# A nanobody against a helical face of a VapC toxin

The binder covered a largely helical surface of a type II toxin-antitoxin system VapC family toxin from Acidobacteriota, where aromatic and leucine side chains lay among charged and polar neighbors. All structures and binding effects were model predictions, and experiments might show otherwise.

Target sequence: MKQLFVDTSGWLALLNKADALHAAATKTYGERFAAGWDVVTHDGILLEVGNGLSSVRLRHHAVSWKERLATSAHVTVISLSVELHEAGWQLYAARPDKNWSLVDCISFVLMQEHNLTEALTADHHFEQAGFSKLL

Starting nanobody: EVQLVESGGGLVQPGGSLRLSCAASGGTSGYFFMGWFRQAPGKEREFVAAIEYSDGSTAYADSVKGRFTISADNSKNTAYLQMNSLKPEDTAVYYCAKLDFSDASDWGQGTLVTVSS

In silico complex, binder last:
Amino acid sequence: MKQLFVDTSGWLALLNKADALHAAATKTYGERFAAGWDVVTHDGILLEVGNGLSSVRLRHHAVSWKERLATSAHVTVISLSVELHEAGWQLYAARPDKNWSLVDCISFVLMQEHNLTEALTADHHFEQAGFSKLL
Amino acid sequence: EVQLVESGGGLVQPGGSLRLSCAASGGTSGYFFMGWFRQAPGKEREFVAAIEYSDGSTAYADSVKGRFTISADNSKNTAYLQMNSLKPEDTAVYYCAKLDFSDASDWGQGTLVTVSS
Repeated sequence: MKQLFVDTSGWLALLNKADALHAAATKTYGERFAAGWDVVTHDGILLEVGNGLSSVRLRHHAVSWKERLATSAHVTVISLSVELHEAGWQLYAARPDKNWSLVDCISFVLMQEHNLTEALTADHHFEQAGFSKLL
Repeated sequence: EVQLVESGGGLVQPGGSLRLSCAASGGTSGYFFMGWFRQAPGKEREFVAAIEYSDGSTAYADSVKGRFTISADNSKNTAYLQMNSLKPEDTAVYYCAKLDFSDASDWGQGTLVTVSS
């Protein structure tokens, strides 16, 4: 089954029309949707998106988005298990040569465990980790 | 439950124009974007254009940019695709679908557009 990983920057681009990548993100998402792809993300990313849209002006986008995810058969939100969280920390500690955030490291571990290769992200760290960056 | 019904397809000569309509029934809560998609015989379905109902923001596939215009009328829960400068390669069944994060894709019957001299 084809699955697209979406990180914080990808969701923010989709959810905020003022984002410079909004049109590109919508186009890329639409292309994968048309081809029958499902979407994978995780709880750490939900936290970051919620924080990123926390202003009074943008908050309703986050609330609506969270409600839509709750009923989705299309999007899988992977819980931050103790095991996934610890594996993310291990990668973080093992790469002191990289500027990868902890959430990046959790994402990379998750993507490897689920055999995901493509990410809707503007973050070049995904390319450094060997994944395809689609924005 | 929301149903999306496409209409407005037909036979047109190259260089001609058509306008497709996508009417939503049964409520529109939960929509993020409404998208147009198309599938030519023997090919995979492809993205054409999308519009967000509440603010009118749009996205287009490269192959149609500049020729097609997507729009929406929130009061009628309807999205439109204005197709100008039509080419034989635009021949396809056109579908609309919600491009949101809440549902699996539930494709309708679509509306056939044939561009032929």

Residues were numbered sequentially along each chain, without an antibody numbering scheme. Every swap was made in the binder, and each mutant was built from and compared with the baseline, the best design up to that point.

## The aromatic patch and its rim

Y31W with L99Q gave a large predicted loss. Binder L99 in CDR3 had rested against target Y29, G30 and F33, whereas Y31 in CDR1 only grazed target R68. The mutant could not be placed reliably. A polar amide may have suited this nonpolar patch poorly, but its effect could not be separated from that of the tryptophan.

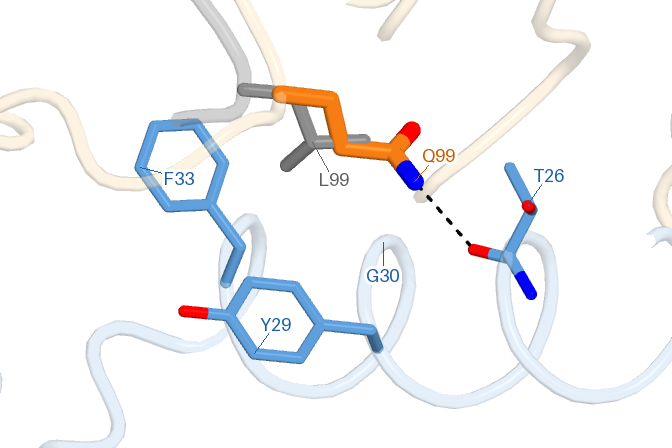
L99Q near target Y29, G30 and F33, with the old side chain gray, the new one orange and target residues blue. Here and below, any dashes link polar atoms that lie close in one sampled model; only those that persist from model to model count as bonds in the text.

The calculation favored F33L with D55E, and both were carried forward. The smaller binder L33 kept its contact with target T26 but gave up target H22. In CDR2, E55 still lay against target K17, though without the salt bridge that aspartate had made. These contacts did not explain the improvement.

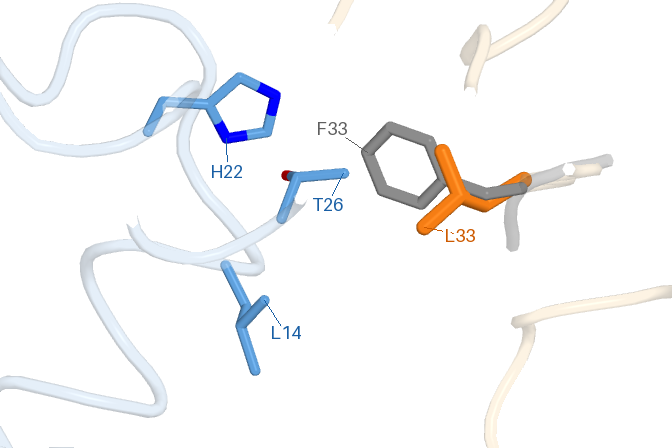
F33L beside target L14, H22 and T26.

Combining S29Q, A50H, L99M and F101V was expected to reduce affinity sharply. Binder F101 had nestled among target W11, L14, Y29 and W65, and binder L99 against target Y29 and F33, while the other two positions made little or no contact. No dependable pose emerged. Valine was plausibly too small to replace the ring, although any of the four swaps could have contributed.

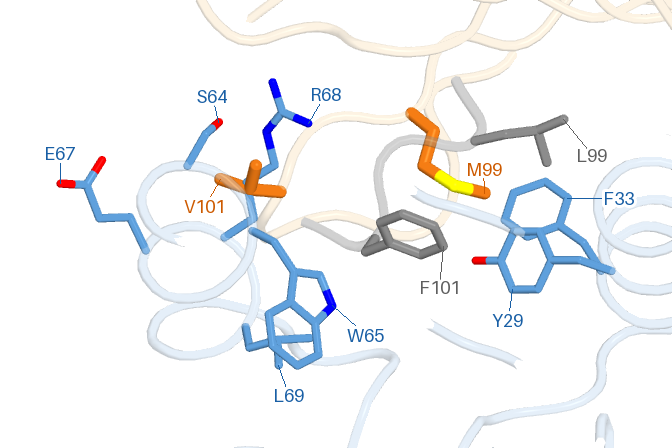
F101V and L99M laid onto the earlier design's pose, near target Y29, F33 and W65.

L99Y with F101I was disfavored by the calculation. Binder Y99 covered target Y29, G30 and F33 and hydrogen-bonded to the backbone of target T26. Binder I101, however, retained only target W11 and W65, losing L14, Y29 and a backbone hydrogen bond to S72. A new salt bridge from binder D100 to target R68 apparently did not compensate.

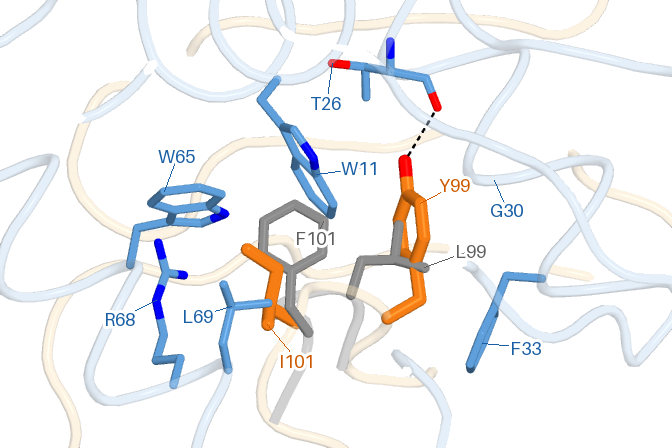
F101I and L99Y among target W11, T26, F33 and W65.

A predicted gain followed from L99F with A104Y, which became the baseline. Binder F99 contacted target L14 and Y29, while binder Y104 took over target F33 from a position that had made no lasting contact. Salt bridges also appeared from binder E44 and D62 to target K2 and K27, respectively. Two rings may have covered the hydrophobic patch better, but neither was tested alone.

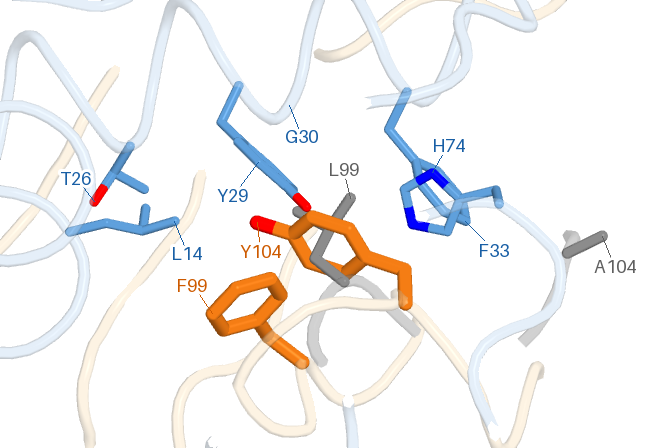
L99F and A104Y with target L14, Y29 and F33.

The mutant carrying F99Y, D100Y, D103G and Y104L was strongly disfavored by the calculation. It altered both newly installed rings, replaced the aspartate next to target R68, and removed binder D103, which had hydrogen-bonded to target S72 and H74. Glycine may also have loosened CDR3, but without a reliable pose the cause remained open.

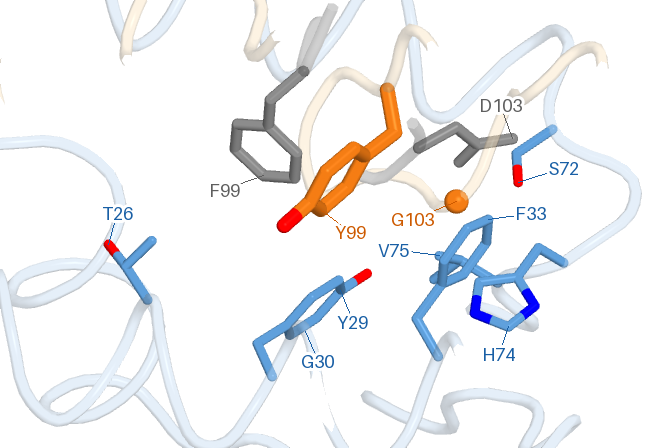
D103G and F99Y near target Y29, F33, S72 and H74.

## Where the three CDRs met the helices

Pairing L33Y with S102R produced a large predicted loss. Binder L33 had only brushed target T26; tyrosine lay against it and hydrogen-bonded to target H22. Binder R102 met target R68 and T71, giving up the serine's backbone hydrogen bonds to target Y29 and H74, and the salt bridges to target K2 and K27 disappeared. Placing one arginine beside another may have been costly.

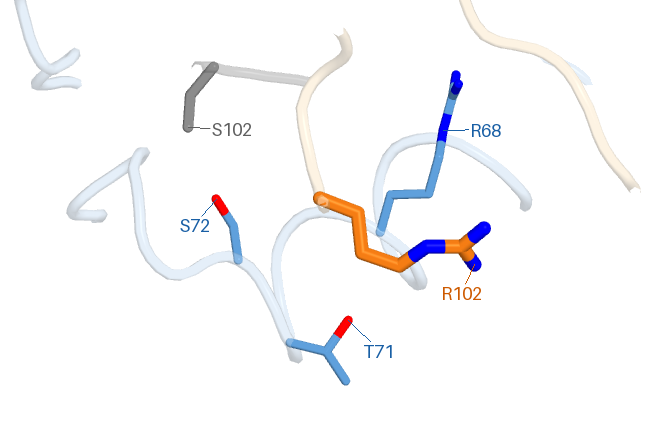
S102R near target R68, T71 and S72, with the old binder laid onto the new pose.

F32I with L33Y was expected to reduce affinity greatly. Binder Y33 now hydrogen-bonded to target T26, and neither side chain at binder position 32 held a steady contact. Elsewhere, binder F99 lost target Y29, binder D100 lost target R68, and the salt bridge to target K27 broke. The penalty may thus have been indirect, arising from how the loops sat together.

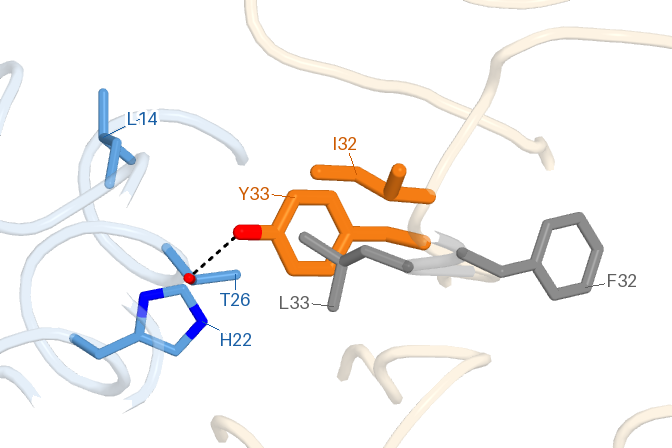
L33Y and F32I with target L14, H22 and T26.

Together, L33Y, E52M, D100L and S102R were expected to enhance affinity, and all four entered the baseline. The pose shifted. Binder L100 left target R68 for the more hydrophobic L14 and Y29, while binder M52 traded a salt bridge with target K17 for contact with target L15. Binder Y33 hydrogen-bonded to target T26 and the backbone of target L14, and binder F32 reached target S64 and W65.

Binder R102 now lay on target F33 and formed a salt bridge with target D38. Since L33Y and S102R had fared badly as a pair, their value evidently depended on the swaps at 52, 100 or both, perhaps because the shifted pose gave the arginine an acidic partner.

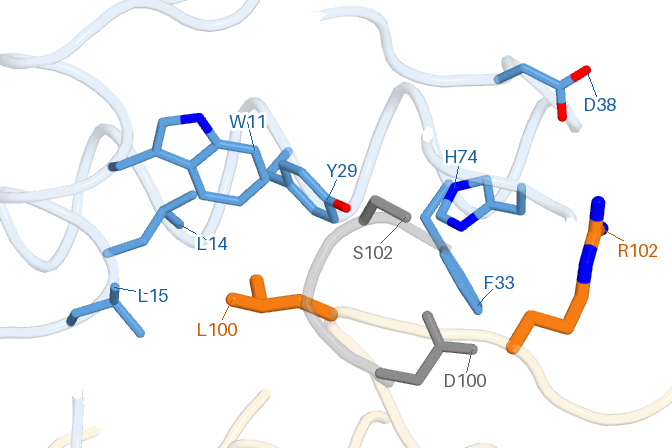
S102R and D100L near target L14, Y29, F33 and D38, with the old binder laid onto the new pose.

Restoring two aspartates through E55D and L100D brought a large predicted loss. Binder D100 formed a salt bridge with target R68 but abandoned target L14 and Y29, and binder R102 ended up near the like charge of that same arginine. The shorter binder D55 still touched target K17 but lost the salt bridge that glutamate had by then formed, along with a hydrogen bond to target H61. The new ion pair seemed a poor exchange.

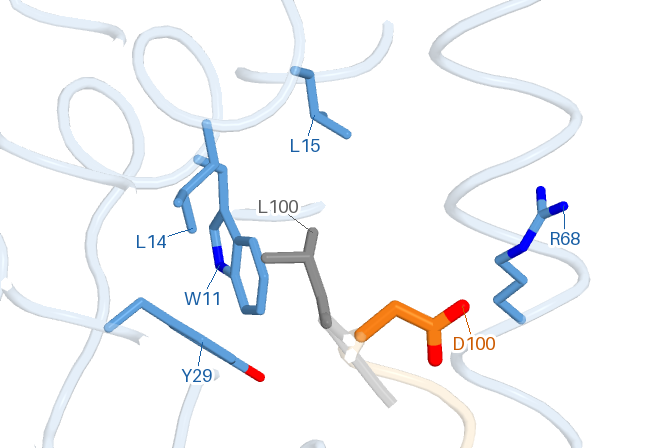
L100D among target L14, Y29 and R68.

The calculation strongly disfavored Y33L with E55D. Binder L33 stayed against target T26 but, lacking a hydroxyl, lost the hydrogen bonds to that residue and to the target L14 backbone. Binder D55 again lost the polar links to target K17 and H61, and binder S54 also released target H61. Reach and hydrogen bonding probably mattered, though the share of each swap was unresolved.

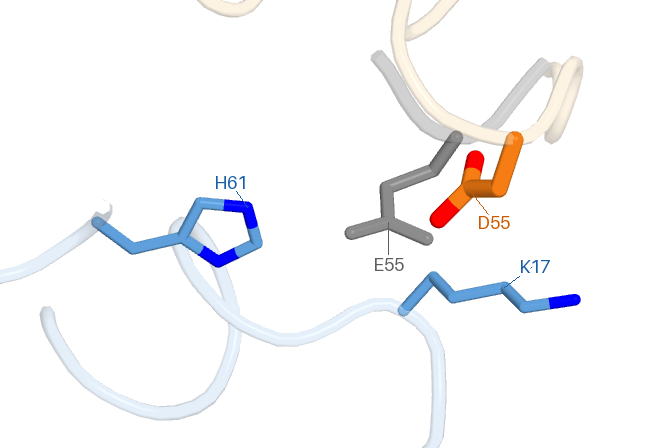
E55D beside target K17 and H61.

## CDR1 and the flanks of the site

G30W with K98M led to a steep predicted loss. Binder G30 and K98 had made only glancing contact with target R68 and F33, respectively, so the old contacts explained little, and the mutant had no trustworthy pose. Glycine permits backbone shapes that tryptophan resists, making a disturbed loop one possibility.

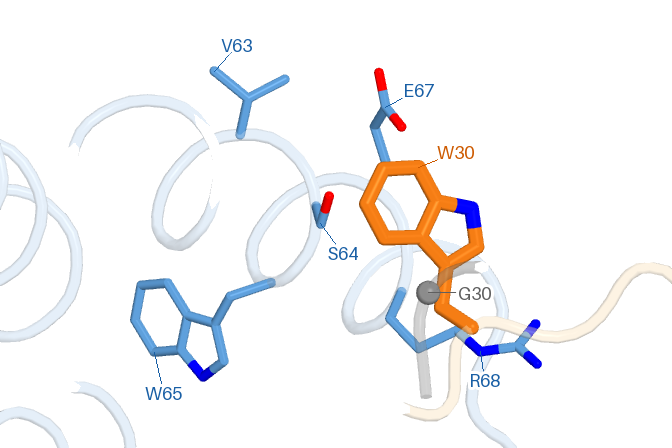
G30W laid onto the earlier design's pose, near target S64, W65 and R68.

F32Y with D103S was expected to reduce affinity substantially. Binder F32 had fitted among target L15, H61, S64 and W65, but tyrosine kept no stable contact, perhaps because the site could not accommodate its hydroxyl. Binder S103 likewise disengaged, removing a salt bridge with target R68. Contacts made by binder Y31, M52 and S54 were lost as well.

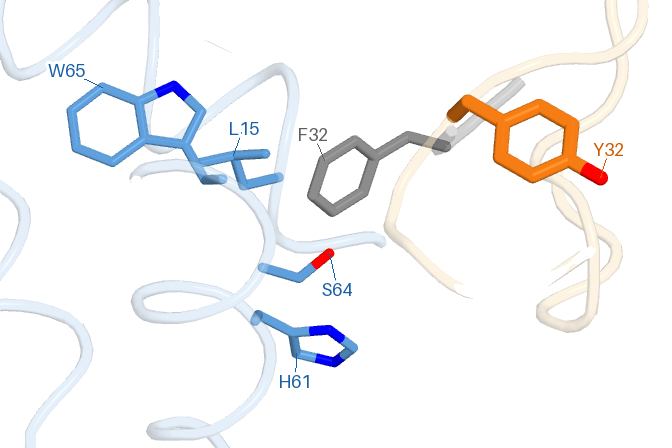
F32Y with target L15, H61, S64 and W65.

The set F32I, Y33Q, E55D and L100I was heavily disfavored by the calculation. It replaced the ring beside target W65, the tyrosine bonded to target T26, the glutamate paired with target K17 and the leucine on target L14 and Y29. The mutant could not be positioned with confidence. Isoleucine preserved hydrophobicity at two sites, but its branching near the backbone may have fitted poorly.

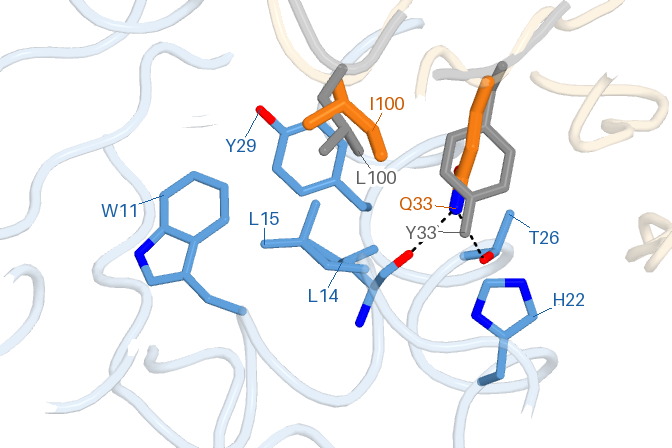
L100I and Y33Q near target L14, T26 and Y29.

For F32V with A59W, the predicted loss was large. Binder A59 had sat against target A23 and T26, whereas tryptophan spread over target K27, G30, E31 and A34 in a shifted pose. Binder V32 moved from the site around target W65 to target T26, and binder Y33 exchanged its hydrogen bonds for others. Added bulk at one position and a missing ring at the other may have pushed the loops out of register.

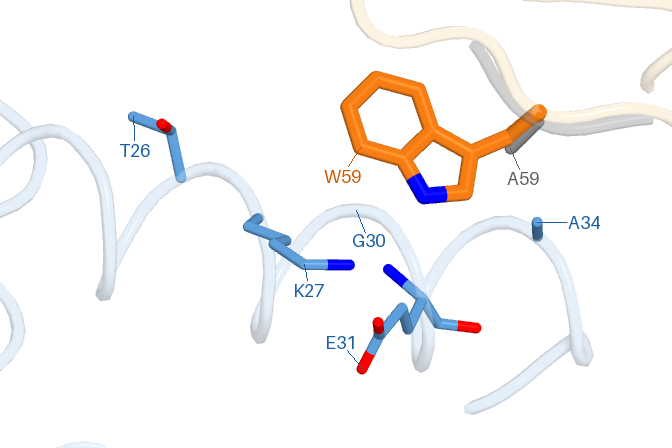
A59W near target K27, G30, E31 and A34, with the old binder laid onto the new pose.

## The interface as a whole

The best design carried F33Y, E52M, D55E, L99F, D100L, S102R and A104Y relative to the start. It showed a large predicted gain over that sequence, with a confidently modelled interface.

Final nanobody: EVQLVESGGGLVQPGGSLRLSCAASGGTSGYFYMGWFRQAPGKEREFVAAIMYSEGSTAYADSVKGRFTISADNSKNTAYLQMNSLKPEDTAVYYCAKFLFRDYSDWGQGTLVTVSS

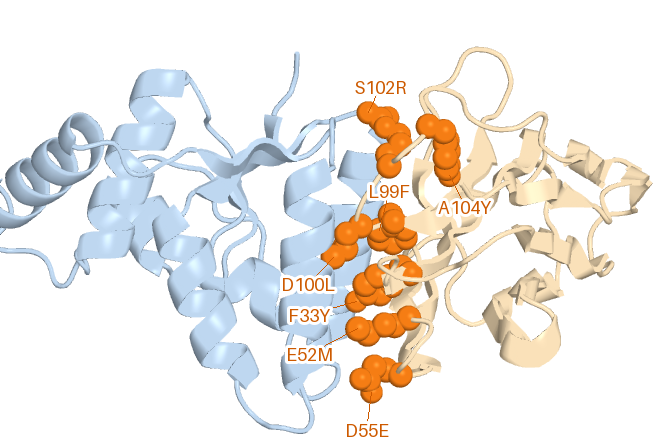
The final complex, with the target pale blue, the binder pale orange and side chains that differ from the start as orange spheres.

The predictions favored a hydrophobic center built from CDR3: F99 on target Y29, G30 and F33, L100 on target L14 and Y29, and F101 against target W65, L69 and their neighbors. Binder F32 and M52 extended this cover to target L15, while framework F37, F47 and W107 lined the target helix from K27 to A34. Around the center, the calculation preferred polar groups long enough to reach a partner: binder Y33 for target T26 and the L14 backbone, binder E55 for target K17 and H61, binder R102 for target D38, and binder D103 for target R68.

The predictions disfavored mutants that replaced phenylalanine at binder position 32 or 101, put glutamine or tyrosine at 99, shortened E55, or placed tryptophan at the small positions 30 and 59. Because swaps always came in groups, these preferences applied to combinations. In particular, binder Y33 and R102 were favored only alongside the hydrophobic M52 and L100.